# Minibinder design against a carboxyltransferase domain-containing protein

Target: MHKIILAGENSLLIYFGDKIDPELPKNIANFANQLKNEFSELIINLTPSYTSLLVSYDLNKTSYPIFKSQVSTLLKQWTPAEVEQSFKVIHIPVYYGFEVGLDLERLLAEKALTLDEFIYIHTSQSYLVYAIGFSPVFAFLGEVDQQIQAPRLSTPRIKIPAGSVGIADRQTAIYPTDSSGGWNIIGRTMLDLSLKNPDNLDKFKTGDQVEFYPITRDEYLKYGGKL

Starting binder: GEEEKRQREYLYLAEDLLVVFVKEAEELAKDGVEKSINYLKRSLKESIKKVEEKMEADNFPEDMVEEFQGLKEDATEQVKEIL

Folding the sequences together gives this model.
């Protein structure tokens, strides 16, 4: 059931579901395109998220009650269709070594998994980009297999190196820069996600898919990985 | 209960995201591209709005809302000083 609420003075928030659902990012993108086609002159911005779409509209041309009614009518008539815009598959090399996977050995013990089993579970699945966080390169990827899910650390780590791959609850992600944080760290990529390269602003988009693949320590180091 | 636990987890996640965001702003301030800097400024405002709207829609306890207001103010001030 769809829910529309007021979000500030010039925005409404559309909920497409109350649970994380792999089909929602594509459906939300589809509806956003239909809104744009129908009401382009009223809309300032469209911002999709996990299970929601934020729509900012022009107060000089419409109001919340009027625009909500129009959006609600469109939602009732809306049938999800295949999205015309293409979503990409992003391949991420990951070194799953204990020297960079700071929580990996603990997780193997807690989950009663071998390293090879853990790597297989994490890499054998395509992960949908459910939401872009505050940073355009710190994308939430989900959902990870229940066998490797783990709660956020109760005490965040002071330093997590750039490129670290983590798991928190049902999500996996890559830290784009050195930072602190509470994710369980399972490996590291040598890929450069720095925003000093503006091409990275478009690296991840809600609805894209990410596929991880394992690389050896030698491959990681050869292509610029740090220990 | 279970709902409050999930709300707390969301707030912790928002905090981690803000920490990463501030670190990226610091990196861009050293020698960054203006396009990326402008994107981060815009993204901060939009992401804060999204978090506040979700907290309102899901009836987060007032103490959690106030906690996020503190995180928001700290991050906004830090980014302003950095950029």
């Amino acid at each position: 059931m769809h829910k529309i609420i007021l979000a500030g003075e010039n925005s409404l928030l559309i909920y497409f579901g109350d649970k994380i659902d792999p089909e929602l990012p594509k459906n939300i993108a589809n509806f956003a395109n239909q809104l744009k086609n129908e009401f382009s002159e009223l809309i300032i911005n469209l911002t999709p998220s996990y299970t929601s779409l934020l729509v900012s509209y022009d107060l000089n041309k419409t109001s919340y009650p009027i625009f909500k009614s129009q959006v609600s009518t469109l939602l009732k008539q809306w049938t999800p269709a295949e999205v015309e815009q293409s979503f990409k598959v992003i391949h991420i090399p990951v070194y799953y070594g204990f020297e960079v996977g700071l929580d990996l050995e603990r997780l193997l013990a807690e989950k009663a998994l071998t390293l090879d089993e853990f790597i297989y579970i994490h890499t054998s699945q395509s992960y949908l980009v459910y939401a872009i966080g505050f940073s355009p390169v710190f994308a939430f990827l989900g959902e990870v297999d229940q066998q490797i899910q783990a709660p956020r650390l109760s005490t965040p780590r002071i330093k997590i190196p750039a490129g670290s791959v983590g798991i928190a609850d049902r999500q996996t992600a890559i830290y784009p820069t050195d930072s602190s944080g509470g994710w369980n760290i399972i490996g590291r990529t040598m890929l450069d996600l720095s925003l000093k390269n503006p091409d990275n602003l478009d690296k991840f988009k809600t609805g894209d898919q990410v596929e991880f693949y394992p690389i050896t320590r030698d491959e990681y180091l050869k292509y610029g990985g740090k220990l | 209960g279970e709902e409050e636990k999930r709300q707390r987890e969301y707030l912790y996640l928002a905090e981690d995201l803000l920490v990463v965001f501030v670190k990226e702003a610091e990196e861009l301030a050293k020698d960054g591209v203006e396009k990326s800097i402008n994107y981060l400024k815009r993204s901060l405002k939009e992401s804060i709005k999204k978090v506040e709207e979700k907290m309102e829609a899901d009836n987060f306890p007032e103490d959690m809302v106030e906690e996020f207001q503190g995180l928001k103010e700290d991050a906004t001030e830090q980014v302003k000083e950095i950029l």

All structures and binding effects here come from computation, not measurement.

## Helix contacts along the target's loops

V20F, K35M and S47K leave the binder likely far looser than the baseline, the best design so far. Originally, V20 (first helix) rests on target F138, Y175 and P176, while K35 and S47 (second helix) meet target L201 and F134. No reliable pose emerges, so crowding by the larger F20 is only a guess.

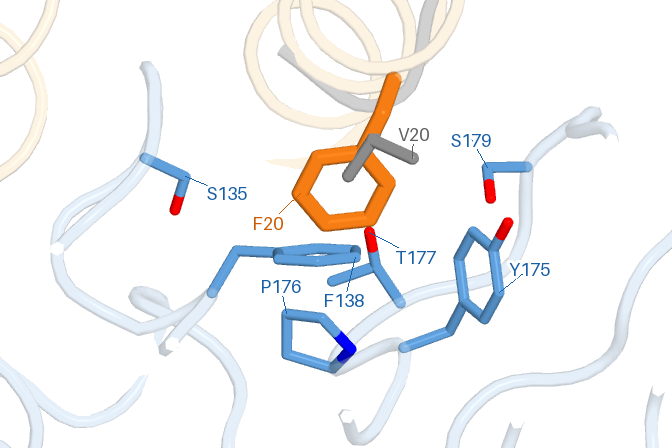
V20F near target F138, Y175 and P176, with the old side chain gray, the new one orange and target residues blue. Each close-up shows one of several predicted models, with close polar atoms joined by dashes; the discussion ignores those that don't recur across predictions.

The E24R/E46S variant looks like a far worse binder in the prediction. E24 hydrogen-bonds to target S135 and lies against T177 and L195; E46 hydrogen-bonds to target N45. A long, charged arginine may fit poorly at 24, but the variant cannot be placed with confidence.

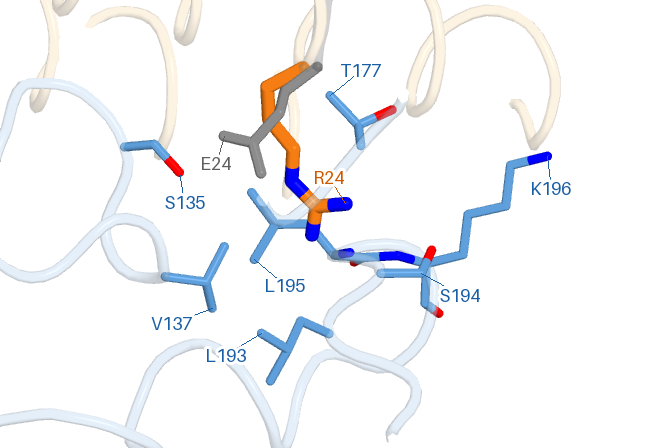
E24R overlaid on the baseline pose, near target S135, T177 and L195.

One would expect Y12N/L13N/E24Q to bind far more tightly, and it becomes the baseline. N12 keeps tyrosine's contact with target R152. N13 still meets target F140 and adds hydrogen bonds, impossible for leucine's side chain, to R152 and Q171. Q24 drops a charge and its packing on target T177 but keeps S135 and L195, while binder E27 gains hydrogen bonds to target T177 and S194. Better polar pairing plausibly helps, though no substitution is isolated.

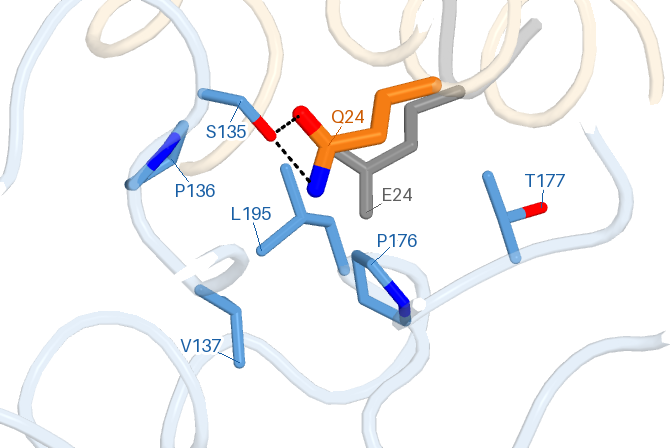
E24Q near target S135, T177 and L195.

A14L with K35V yields a binder predicted to grip less firmly. L14, in the first helix, packs against target F134, which alanine only grazes. V35 keeps target P198 but loses L201, perhaps because it lacks lysine's reach.

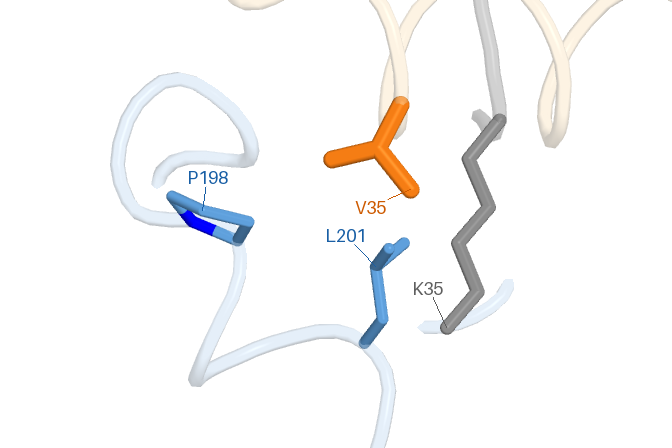
K35V beside target P198 and L201.

The sequence containing N13L, V19N and K49E is modelled to bind about as tightly as the baseline, which stays. L13 trades asparagine's hydrogen bonds for packing on target Q171 and W183, a possible compensation. N19 loses valine's faint contact with target S179 and S180, and E49, in the second helix, loses lysine's hydrogen bonds to target N10 and S11.

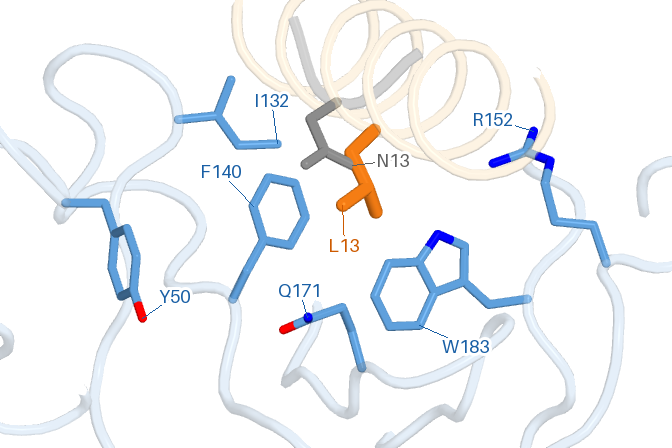
N13L among target F140, R152, Q171 and W183.

With Q24R and L40F, binding is likely far looser. Baseline Q24 and second-helix L40 both lean on target L195, and larger side chains may crowd it. Again no trustworthy pose forms with arginine at 24, though it is never tested alone.

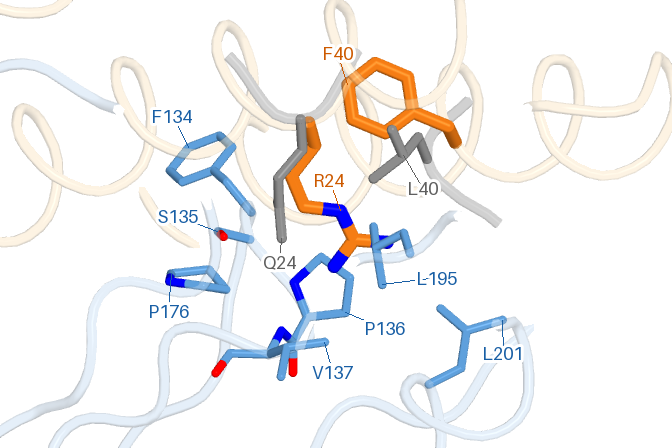
Q24R and L40F overlaid on the baseline pose, near target S135, P136 and L195.

## Around target F134, V137 and the interface edges

The L17Y/F21Y variant is predicted to be neither better nor worse, and is not kept. In the first helix, Y17 retains target F134 but exchanges F140 for V137, and Y21 moves from F134 to V137. Binder Y10 gains target I132 as Q24 loses its bond to target S135, so gains and losses may cancel.

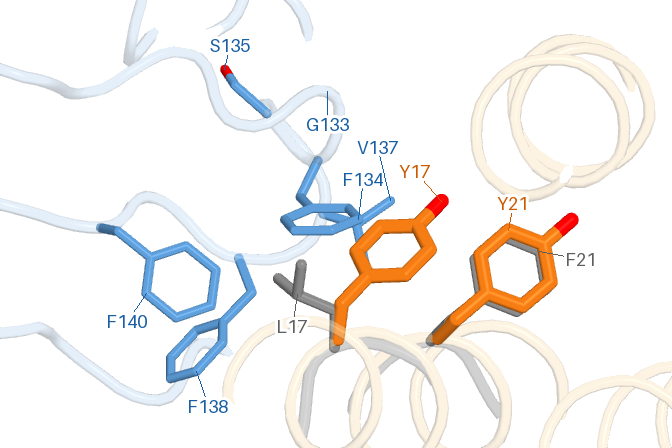
L17Y and F21Y near target F134, V137 and F140.

L28V/K35L/A57W would be expected to bind more weakly. Late in the first helix, the shorter V28 keeps target L195 but loses K196, a possible cause. L35 preserves lysine's contacts, and second-helix W57, despite its bulk, only brushes target Y15, as alanine does.

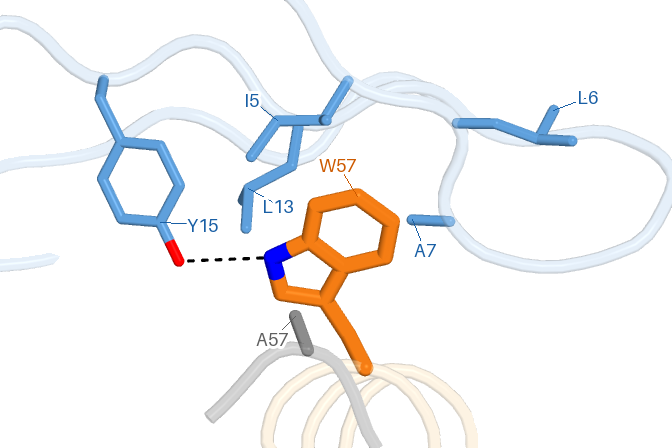
A57W near target A7, L13 and Y15.

N12K with F21Y gives a modelled grip about as firm as the baseline's, and is not adopted. K12 still lies against target R152, despite their like charges. Y21 again leaves target F134 for V137, and new contacts from binder Y10 and L17 to target I132 may offset this.

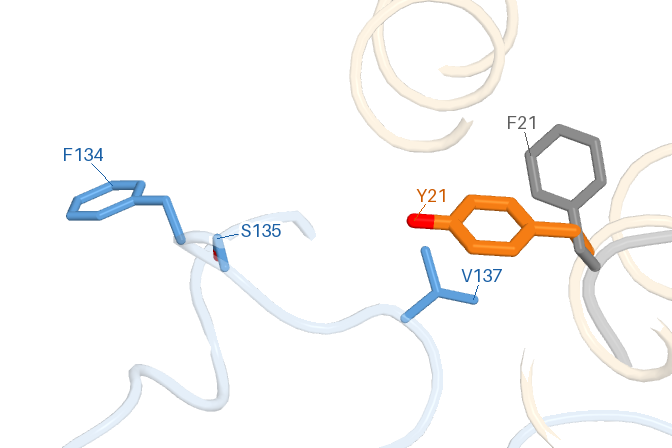
F21Y near target F134, S135 and V137.

## The polar patch at target D169 and the second helix

The sequence containing N13Y, E46W and S47V is computed to bind far more loosely. Y13 replaces asparagine's hydrogen bonds with bonds to target D169 and the A168 backbone. W46 meets target F134 but gives up glutamate's bond to S56, and V47, lacking serine's hydroxyl, loses its bond to the F134 backbone. The binder shifts, suggesting that the new side chains do not suit the baseline pose.

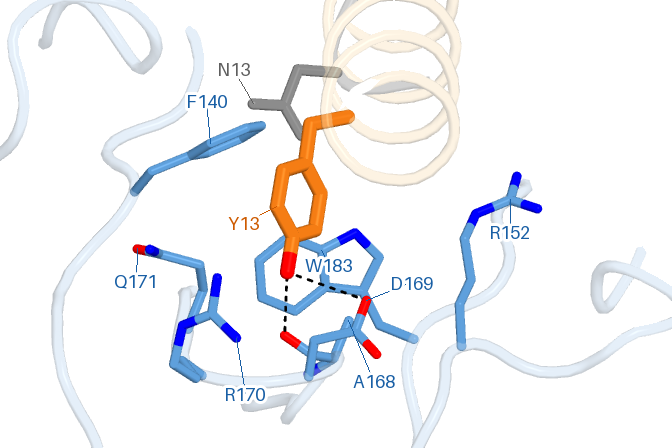
N13Y among target F140, A168, D169 and W183.

N13T and A57T make for a likely looser binder. T13 keeps target F140 but loses the hydrogen bonds to R152 and Q171, without the added packing that leucine offers. T57 gains a hydrogen bond to target Y15, apparently too little to compensate.

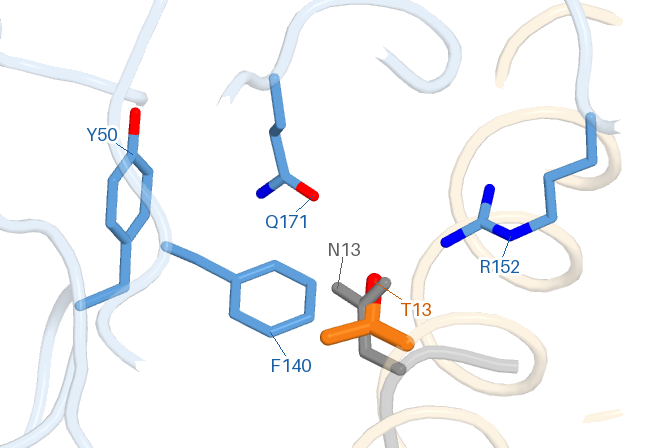
N13T beside target F140, R152 and Q171.

The E9T/L44I variant looks far worse in the prediction. E9, early in the first helix, forms a salt bridge with target R170 despite the nearby negative D169; the short, neutral threonine makes no lasting contact. In the second helix, I44 loses leucine's hold on target F134, perhaps because it branches closer to the backbone. Either loss could matter.

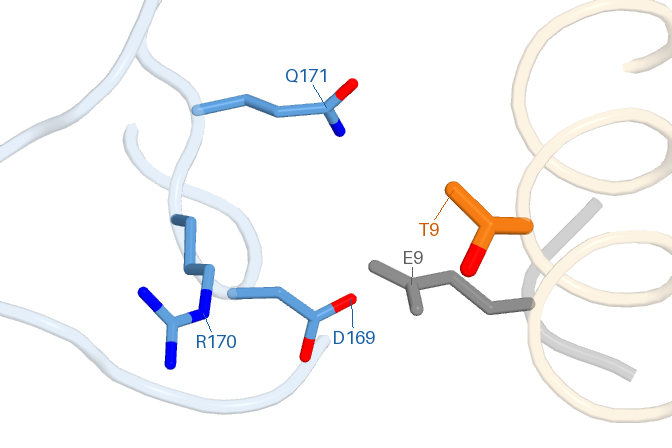
E9T near target D169, R170 and Q171.

## Hydrophobic contacts and their polar neighbours

One would expect F21S/L28G to bind far more weakly. S21 loses target F134 and hardly reaches V137, while G28 gives up target L195 and K196. The pose moves, plausibly because so much nonpolar surface is gone; glycine may also loosen the helix.

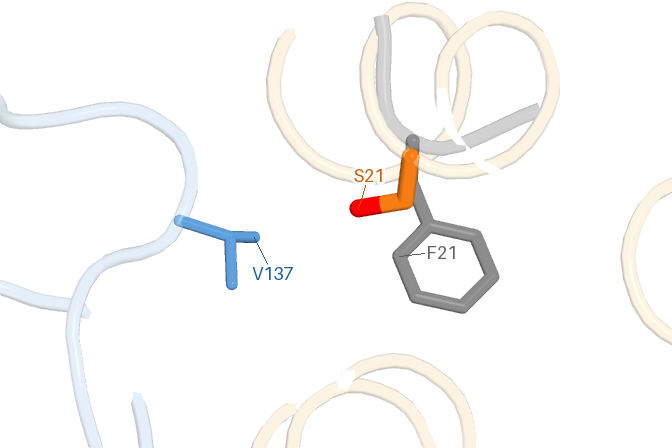
F21S near target V137, with the baseline binder overlaid on the variant's pose.

F21L with L44V yields a weaker predicted grip. L21 moves from target F134 to V137, and V44 loses F134. Tyrosine at 21 makes the same move with no net cost in its variants, so suspicion falls more on V44, which branches as isoleucine does.

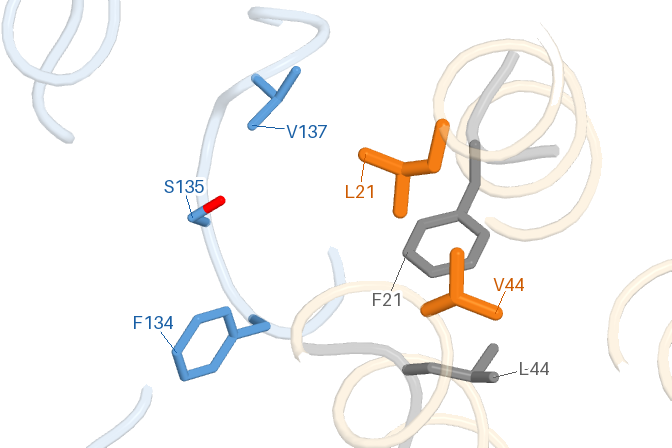
F21L and L44V near target F134, S135 and V137.

The sequence containing E9L and A14M is modelled to bind more loosely. L9 only skims target R152, D169 and Q171, and M14 engages target F134 no better than alanine. The lost salt bridge to target R170 may contribute, as may hydrogen bonds lost by binder E46 and S47.

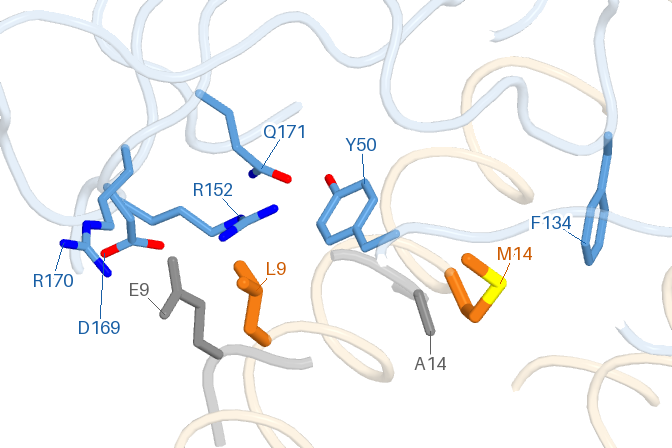
E9L and A14M near target F134, D169 and R170.

With F21M and K23A, binding is likely tighter, and this variant becomes the baseline. The flexible M21 exchanges target F134 for V137, while A23, in the first helix, keeps lysine's contact with target S179. Binder Y10 and L17 gain target I132, though L17 leaves F134 and F140. Similar rearrangements occur in variants that do not improve, so the contacts do not fully explain the gain.

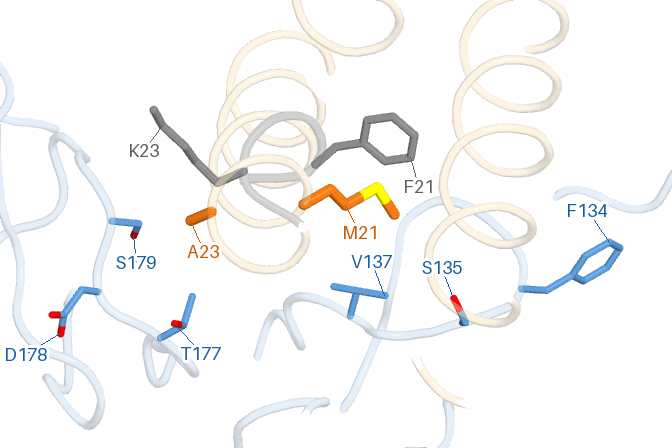
K23A and F21M near target F134, V137 and S179.

## What the target favors

The best design carries Y12N, L13N, F21M, K23A and E24Q, and is predicted to bind far better than the start.

Final binder: GEEEKRQREYLNNAEDLLVVMVAQAEELAKDGVEKSINYLKRSLKESIKKVEEKMEADNFPEDMVEEFQGLKEDATEQVKEIL

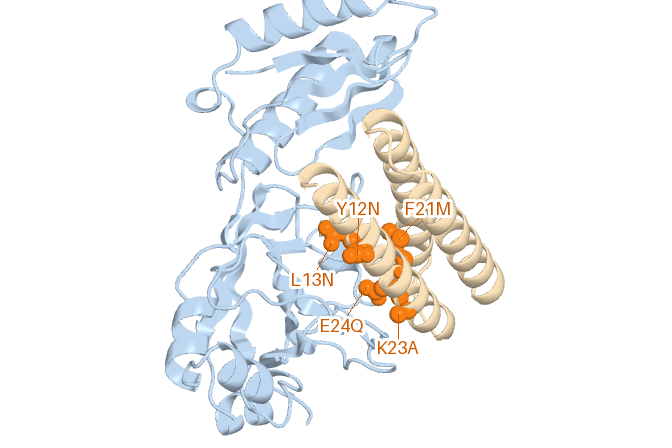
The final complex, with the target pale blue, the binder pale orange and side chains that differ from the start as orange spheres.

The predictions favor a nonpolar first-helix face with polar partners at either end, although every substitution is tested in combination. Binder L17 covers target I132 and F138, V20 meets F138, Y175 and P176, and methionine at 21 reaches V137. Leucines at binder 28 and 40 flank target L195, and a long side chain at 35 reaches target L201.

At one end, the favored binder residues are acidic E9 and D16, facing target R170 and R152, and N13, hydrogen-bonding to target R152 and Q171; leucine at 13 appears tolerable. At the other, neutral Q24 bonds to the target L195 backbone and E27 to target T177 and S194. Alanine suffices at binder 23.

The computed results argue against arginine at binder 24, nonacidic replacements at 9, smaller residues at 28, and isoleucine or valine at 44. Aromatics at 13, 20 and 40, and larger residues at 14, appear only in variants predicted to bind more weakly.